# Changing a two-helix minibinder against a WXG100 family protein

The target was a WXG100 family type VII secretion target from an Anaerolineae bacterium.

Target sequence: MSYEEIKLDYGKAEAMIQSFNAGKQQLEQTNSQMKKIADQLQSGALLGKGGQAFTEAITGSLVPSIDKLTEKFEELAGDVQAAINYMQQADRRAKSKF

Starting binder: MSKSEKIALKILIAFIIKHLKALKKELEELSKSAGDNGELNKAIKKFDQFIEEFSKEAKEIIE

Computed backbone of the complex, before any changes:
Amino acid sequence: MSYEEIKLDYGKAEAMIQSFNAGKQQLEQTNSQMKKIADQLQSGALLGKGGQAFTEAITGSLVPSIDKLTEKFEELAGDVQAAINYMQQADRRAKSKF
Amino acid sequence: MSKSEKIALKILIAFIIKHLKALKKELEELSKSAGDNGELNKAIKKFDQFIEEFSKEAKEIIE
């Protein structure tokens, strides 16, 4: 009988938390870059009708939707941490009885 | 918004959604390896809702 599955579960759980944290940071960077592009179009170029619609799609719709995702990633990372805590408590109880 | 601007947004949105689905798959594999842990299954359902909500909002941007 092998106990490698238990060790892999904890490692995968920690990696999942890092994946959510990294994803949050990448989404925040994406939003920052999109905001810069929209600002450059508004301040450095003529505010033509085409550029105005693209800028509005970025700042009025896409950026807020991505902001919601970053908030949800924090919540998901917390849920994975709670699962890790539960698995660690169960594993300690099993080992202590043997 | 021009065709080229719509195409650029579609590509960005598709890339984001592909990444979200890959993260969801990783979370599903974790839950299976943990014996269908209740907290992880709750997180998977939340993640599904987040992906669906983002996809709906993104559709409105490019349609």
């Amino acid at each position: 009988m092998s106990y490698e599955e238990i060790k892999l579960d904890y490692g995968k759980a920690e990696a999942m938390i890092q994946s959510f944290n990294a994803g949050k940071q990448q989404l925040e960077q994406t939003n920052s870059q999109m905001k810069k592009i929209a600002d450059q179009l508004q301040s450095g170029a003529l505010l033509g009708k085409g550029g105005q619609a693209f800028t509005e799609a970025i700042t009025g719709s896409l950026v807020p939707s991505i902001d919601k995702l970053t908030e949800k990633f924090e919540e998901l990372a917390g849920d994975v941490q709670a699962a890790i805590n539960y698995m660690q408590q169960a594993d300690r109880r099993a080992k202590s009885k043997f | 918004m021009s065709k080229s601007e719509k195409i650029a947004l579609k590509i960005l949105i598709a890339f984001i959604i592909k990444h979200l689905k890959a993260l969801k798959k990783e979370l599903e594999e974790l839950s299976k390896s943990a014996g269908d842990n209740g907290e992880l299954n709750k997180a998977i359902k939340k993640f599904d809702q987040f992906i669906e909500e983002f996809s709906k909002e993104a559709k409105e941007i490019i349609e």

The site was helical and largely nonpolar. The binder's first helix ran from target F54 past L69 and F73 to M16. Its second helix returned over target V80, L76 and L62, meeting charged K68, E75 and D79 along the way.

All structures and binding outcomes here were predicted by computer, and none was measured in an assay. Each mutant was made from, and compared with, the best design up to that point, called the parent sequence.

## 1. E57N

E57N was predicted to bind far more weakly than the parent sequence and was dropped. In the second helix, binder E57 had formed a hydrogen bond with target S65 and a salt bridge with K68. Asparagine is shorter and neutral, so lost reach and charge pairing were plausible causes, although the mutant could not be placed reliably on the target.

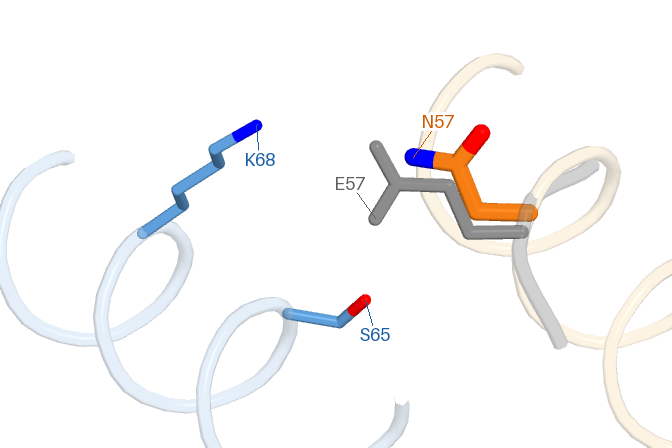
E57N beside target S65 and K68, with the old side chain gray, the new one orange and target residues blue. These views use one predicted model apiece and draw its polar contacts as dashes; some don't hold up in repeat predictions, and the text doesn't count them.

## 2. K46V

Against the parent sequence, K46V bound worse in the prediction and was not kept. Binder K46, also in the second helix, had paired with target E75 and D79. No dependable complex emerged, but valine offers that acidic patch no positive charge and is a poorer helix former.

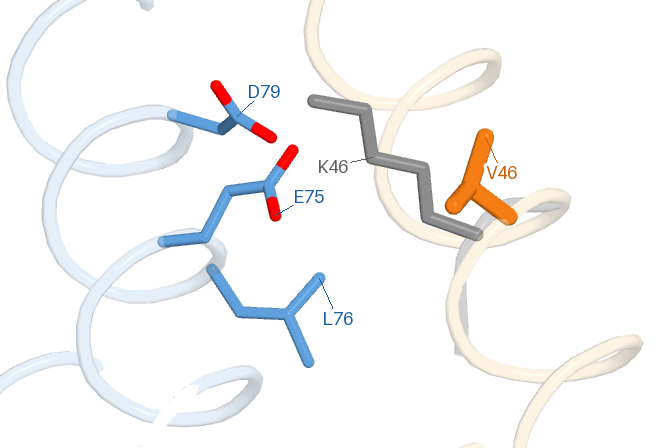
K46V laid onto the earlier design's pose, with target E75, L76 and D79.

## 3. F54Y

The F54Y mutant looked like a worse binder in the model, so the parent sequence stood. Binder F54 had rested against target L62, S65 and L69, and tyrosine lost L62. Binder E57 also lost its hydrogen bond to target S65, binder F50 traded target L76 for L69, and binder A43 reached target D79. The added hydroxyl may have suited this mostly nonpolar spot poorly, nudging the second helix.

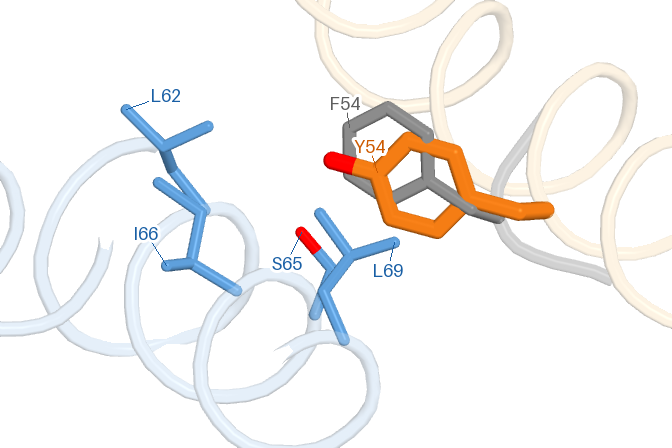
F54Y with target L62, S65, I66 and L69.

## 4. L9I and L27K

Given L9I and L27K, the model expected greatly diminished binding, and neither was kept. In the first helix, binder L9 had touched target F54, and binder L27 had touched target M16. Branching nearer the backbone at 9 or a charge beside the methionine could have been responsible. With both changed and no trustworthy pose, the cause stayed open.

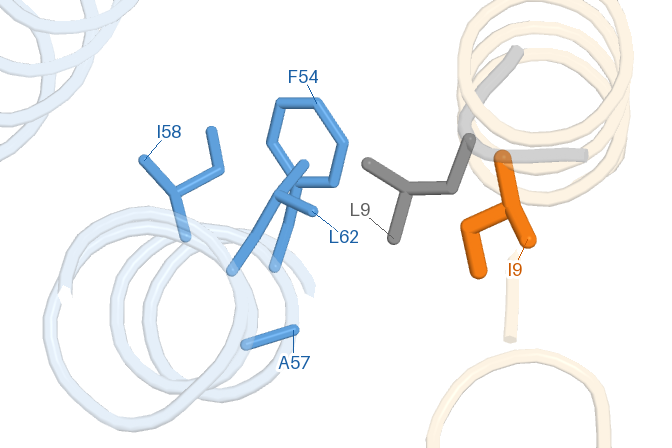
L9I laid onto the earlier design's pose, with target F54, A57, I58 and L62.

## 5. E5D and L9R

The model's output for E5D with L9R was severely impaired binding, and the pair was discarded. Both original residues had leaned on target F54. The mutant's placement was uncertain, but aspartate shortens one side chain and arginine makes the other long and charged, so either might have disturbed the packing around that ring.

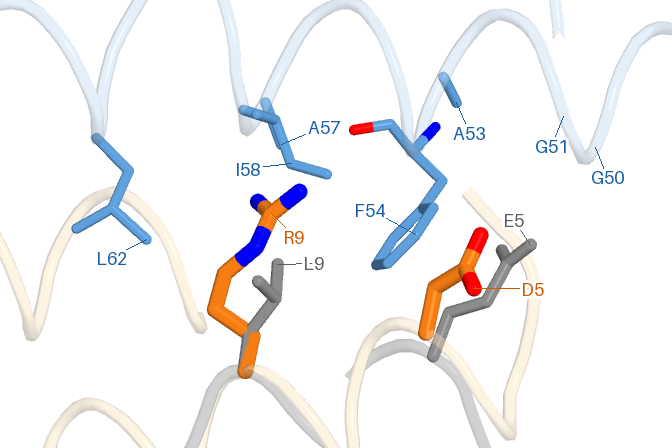
L9R and E5D laid onto the earlier design's pose, with target G50, G51, A53, F54, A57, I58 and L62.

## 6. H19F

With H19F, the binder ended up with far worse predicted binding, so histidine stayed. Binder H19, midway along the first helix, had only grazed target Q26, and the mutant had no reliable pose. The contacts did not explain so large a loss.

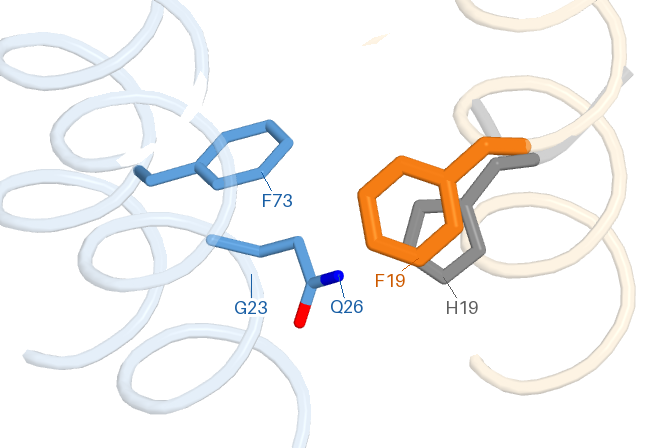
H19F with target G23, Q26 and F73.

## 7. L30I and L40D

L30I with L40D was computed to bind more weakly than the parent sequence and was set aside. Binder L30 had covered target K12, A13 and M16, while binder L40, early in the second helix, had met target V80 and A83. A carboxylate on that nonpolar patch could be costly, as could isoleucine's different shape. The new arrangement was unresolved, and neither change was isolated.

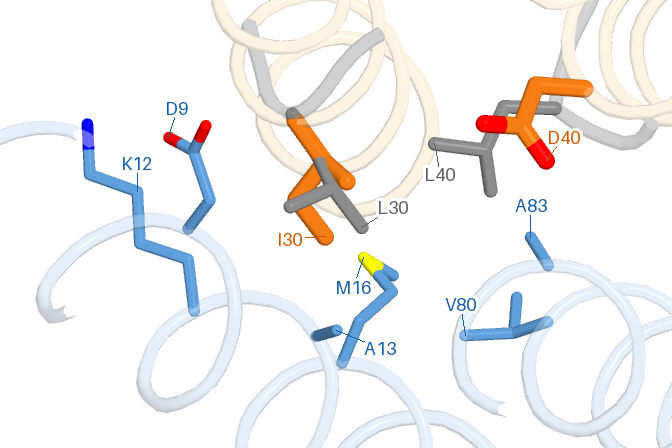
L30I and L40D laid onto the earlier design's pose, with target D9, K12, A13, M16, V80 and A83.

## 8. A8I and L23Y

Compared with the parent sequence, A8I with L23Y was predicted to bind better, and both changes were carried forward. Binder A8 had made no steady contact, whereas isoleucine reached target F54. Binder L23 had lain against target M16 and F73. Tyrosine instead met target G23 and Q26 and hydrogen-bonded to the latter, plausibly because glycine left room for a ring.

Farther along, binder S31 gained target M16, binder N37 gained target L8, and binder A34 formed a backbone-to-backbone hydrogen bond with target D9. The credit could not be divided between the changes.

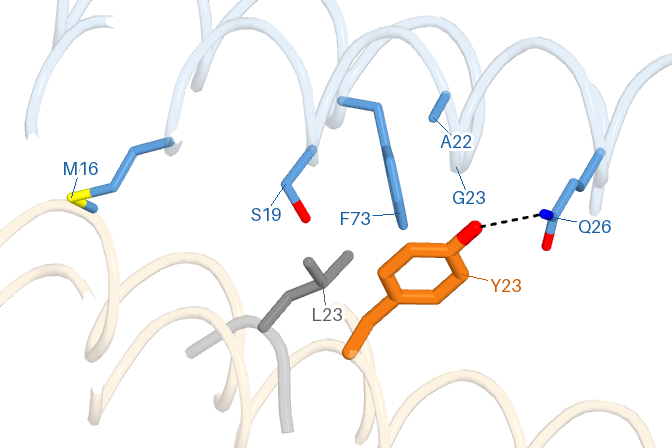
L23Y with target M16, S19, A22, G23, Q26 and F73.

## 9. L9Y and I61F

The mutant with L9Y and I61F was modelled as a far worse binder than the new parent sequence and was dropped. Binder L9 had contacted target F54, and binder I61, near the C-terminus, had sat against target A57, S61 and L62. Either aromatic ring may have crowded this end of the interface, though there was no credible complex to inspect.

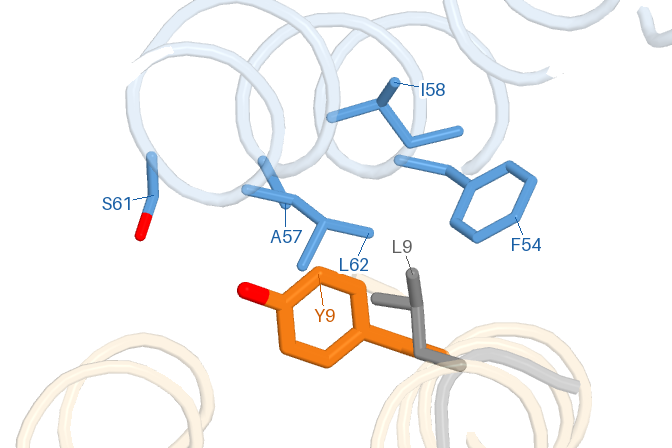
L9Y with target F54, A57, I58, S61 and L62.

## 10. I61Y

For I61Y alone, expected binding was sharply diminished, so isoleucine remained. The model could not settle on a pose. Target A57, S61 and L62 seemed to suit a compact aliphatic side chain better than a ring, a reading consistent with the mutant containing I61F.

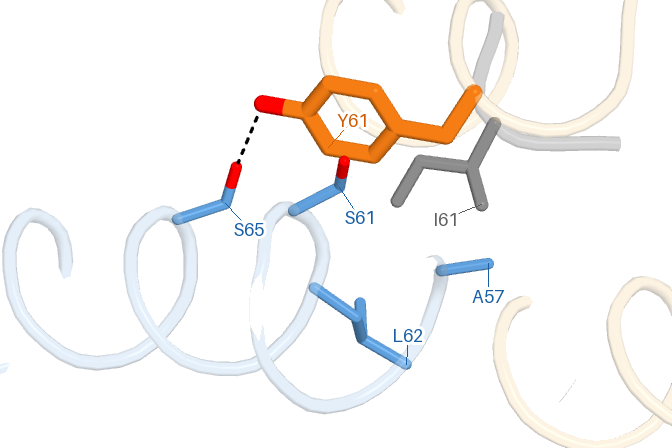
I61Y with target A57, S61, L62 and S65.

## 11. L20T

The prediction for L20T was heavily impaired binding, and the change was rejected. Binder L20 had nestled against target L69 and F73 at the center of the site. Threonine is shorter, more polar and less favorable in a helix, so it probably covered them poorly, although its own contacts could not be established.

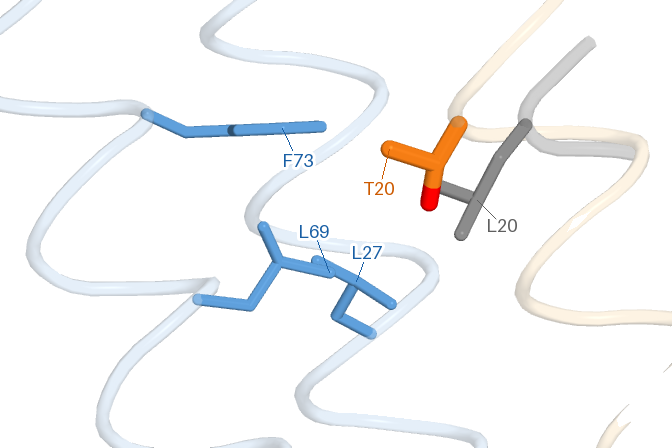
L20T with target L27, L69 and F73.

## 12. L30V

As for L30V, modelled binding ended up far worse, leaving the parent sequence unchanged. Binder L30 had by now been touching target A15 and M16. Valine held only M16, and neighboring binder S31 lost its contact with that methionine. Leucine's reach or shape apparently mattered, and the earlier L30I had likewise put a branch next to the backbone.

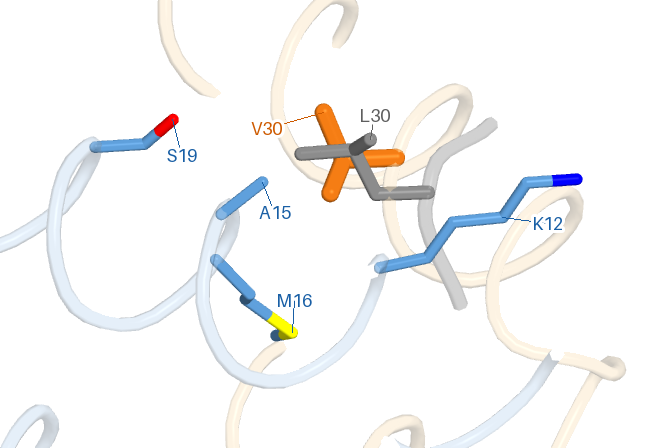
L30V with target K12, A15, M16 and S19.

## 13. E5Y and A34W

E5Y with A34W gave far weaker predicted binding than the parent sequence, and neither was retained. Tyrosine kept binder E5's contacts with target G50 and F54 and added G51. Binder A34, at the end of the first helix, had touched target K12 and bonded to the backbone of D9. Tryptophan still bonded to that backbone and spread over target L8, D9, Y10, A13, A83, I84 and M87.

Binder M1 gained target A53, but binder L30, S31 and N37 lost target A15, M16 and L8, respectively. The indole may have gained its surface by displacing useful packing, though E5Y could also have contributed.

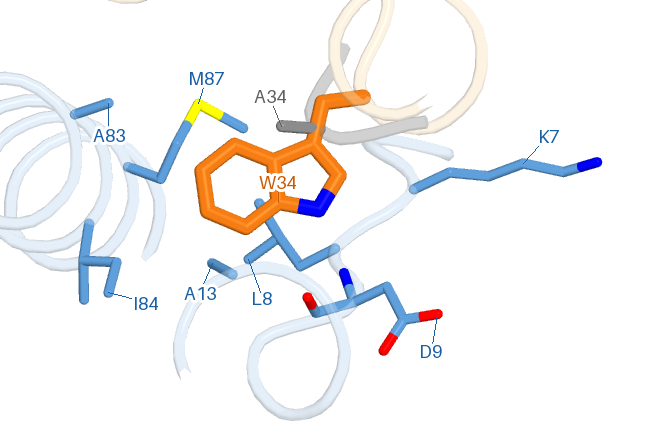
A34W, with the old binder laid onto the new pose, beside target K7, L8, D9, A13, A83, I84 and M87.

## 14. L27N

Relative to the parent sequence, L27N was predicted to bind far better and was carried forward. Asparagine preserved leucine's contacts with target M16 and F20 and added a hydrogen bond to S19. Binder E26 also gained a hydrogen bond to that serine. Meanwhile, binder A34, E39 and I44 lost target K12, A83 and M16, respectively.

A small neutral amide apparently suited this boundary between polar and nonpolar surface, satisfying the hydroxyl while still filling the space. The long, charged lysine tried earlier alongside L9I may have been unable to do both.

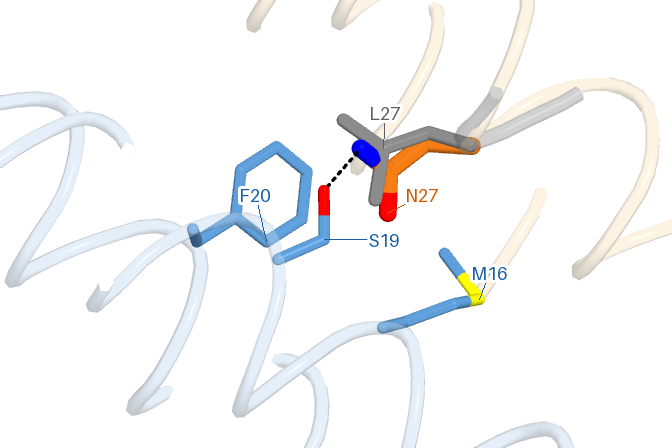
L27N with target M16, S19 and F20.

## 15. S31A and N37P

In the model, S31A with N37P looked neither better nor worse than the parent sequence, which was retained. Alanine touched target M16 as serine had, suggesting that the hydroxyl was dispensable. In the binder's loop, proline met target M87 where asparagine had met L8, and binder L40 made the same trade. Binder A34 and I44 gained packing against target D9 and M16, respectively. The gains and losses may simply have balanced.

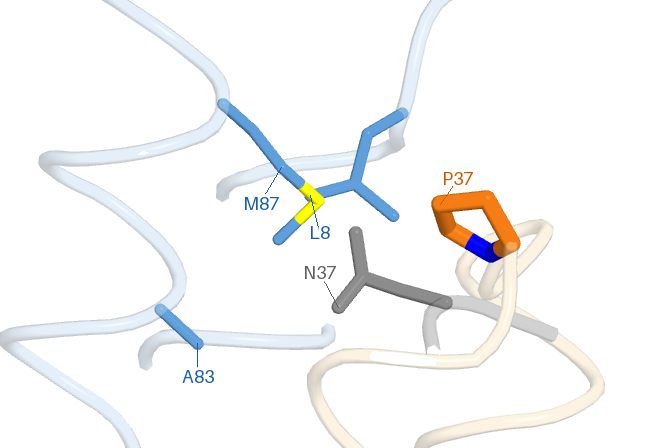
N37P with target L8, A83 and M87.

## 16. L20M and F47Q

Given L20M and F47Q, the model expected essentially unaltered binding, and they were not adopted. Methionine kept leucine's contact with target F73 but exchanged L69 for target L27. Glutamine touched target F20, F73 and L76, just as binder F47 had. Binder I16 gained target T30 and I66, and binder H19 gained target Q26, while binder Y23, S31 and L40 lost target S19, M16 and L8, respectively.

Unlike threonine, methionine probably supplied enough nonpolar reach at 20, although one change could have masked the other.

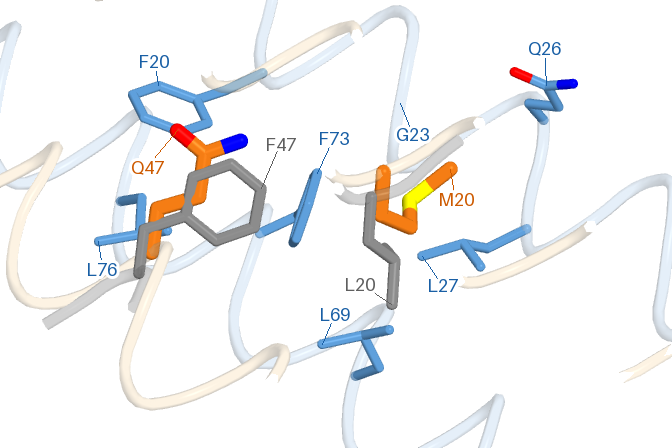
L20M and F47Q with target F20, G23, Q26, L27, L69, F73 and L76.

## The best design and what the target favored

The best design carried A8I, L23Y and L27N. It was predicted to bind far better than the starting binder, with a confidently modelled interface.

Final binder: MSKSEKIILKILIAFIIKHLKAYKKENEELSKSAGDNGELNKAIKKFDQFIEEFSKEAKEIIE

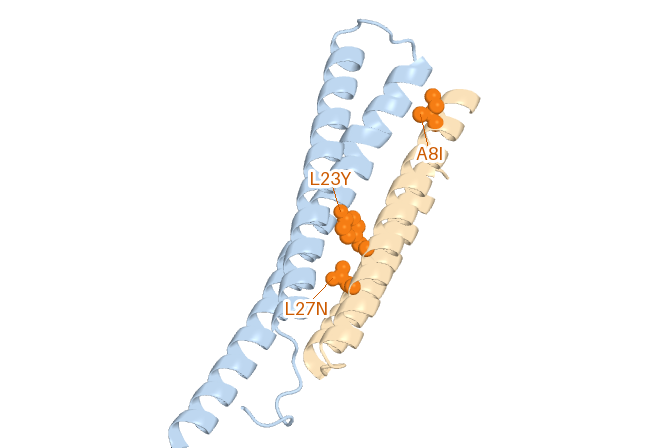
The whole final complex, with the target pale blue, the binder pale orange and side chains that differ from the start as orange spheres.

The predictions favored a nonpolar core with well-placed polar partners. In the binder, that meant a long hydrophobic side chain at 20, leucine at 30, phenylalanine at 54 and compact isoleucine at 61. Binder K46 and E57 supplied charges opposite target E75, D79 and K68. The clearest single gain came from a small amide at binder 27 beside target S19. Isoleucine at 8 and tyrosine at 23, reaching target F54 and Q26, were favored as a pair.

The predictions argued against removing those charges, shortening binder 20 or 30, and placing tyrosine at 54 or 61 or phenylalanine at 19. Every mutant altering binder 5, 9, 34 or 40 also fared worse, though each carried a second change. Touching more of the target was not enough in itself, and the shape and polarity of each side chain seemed to matter more.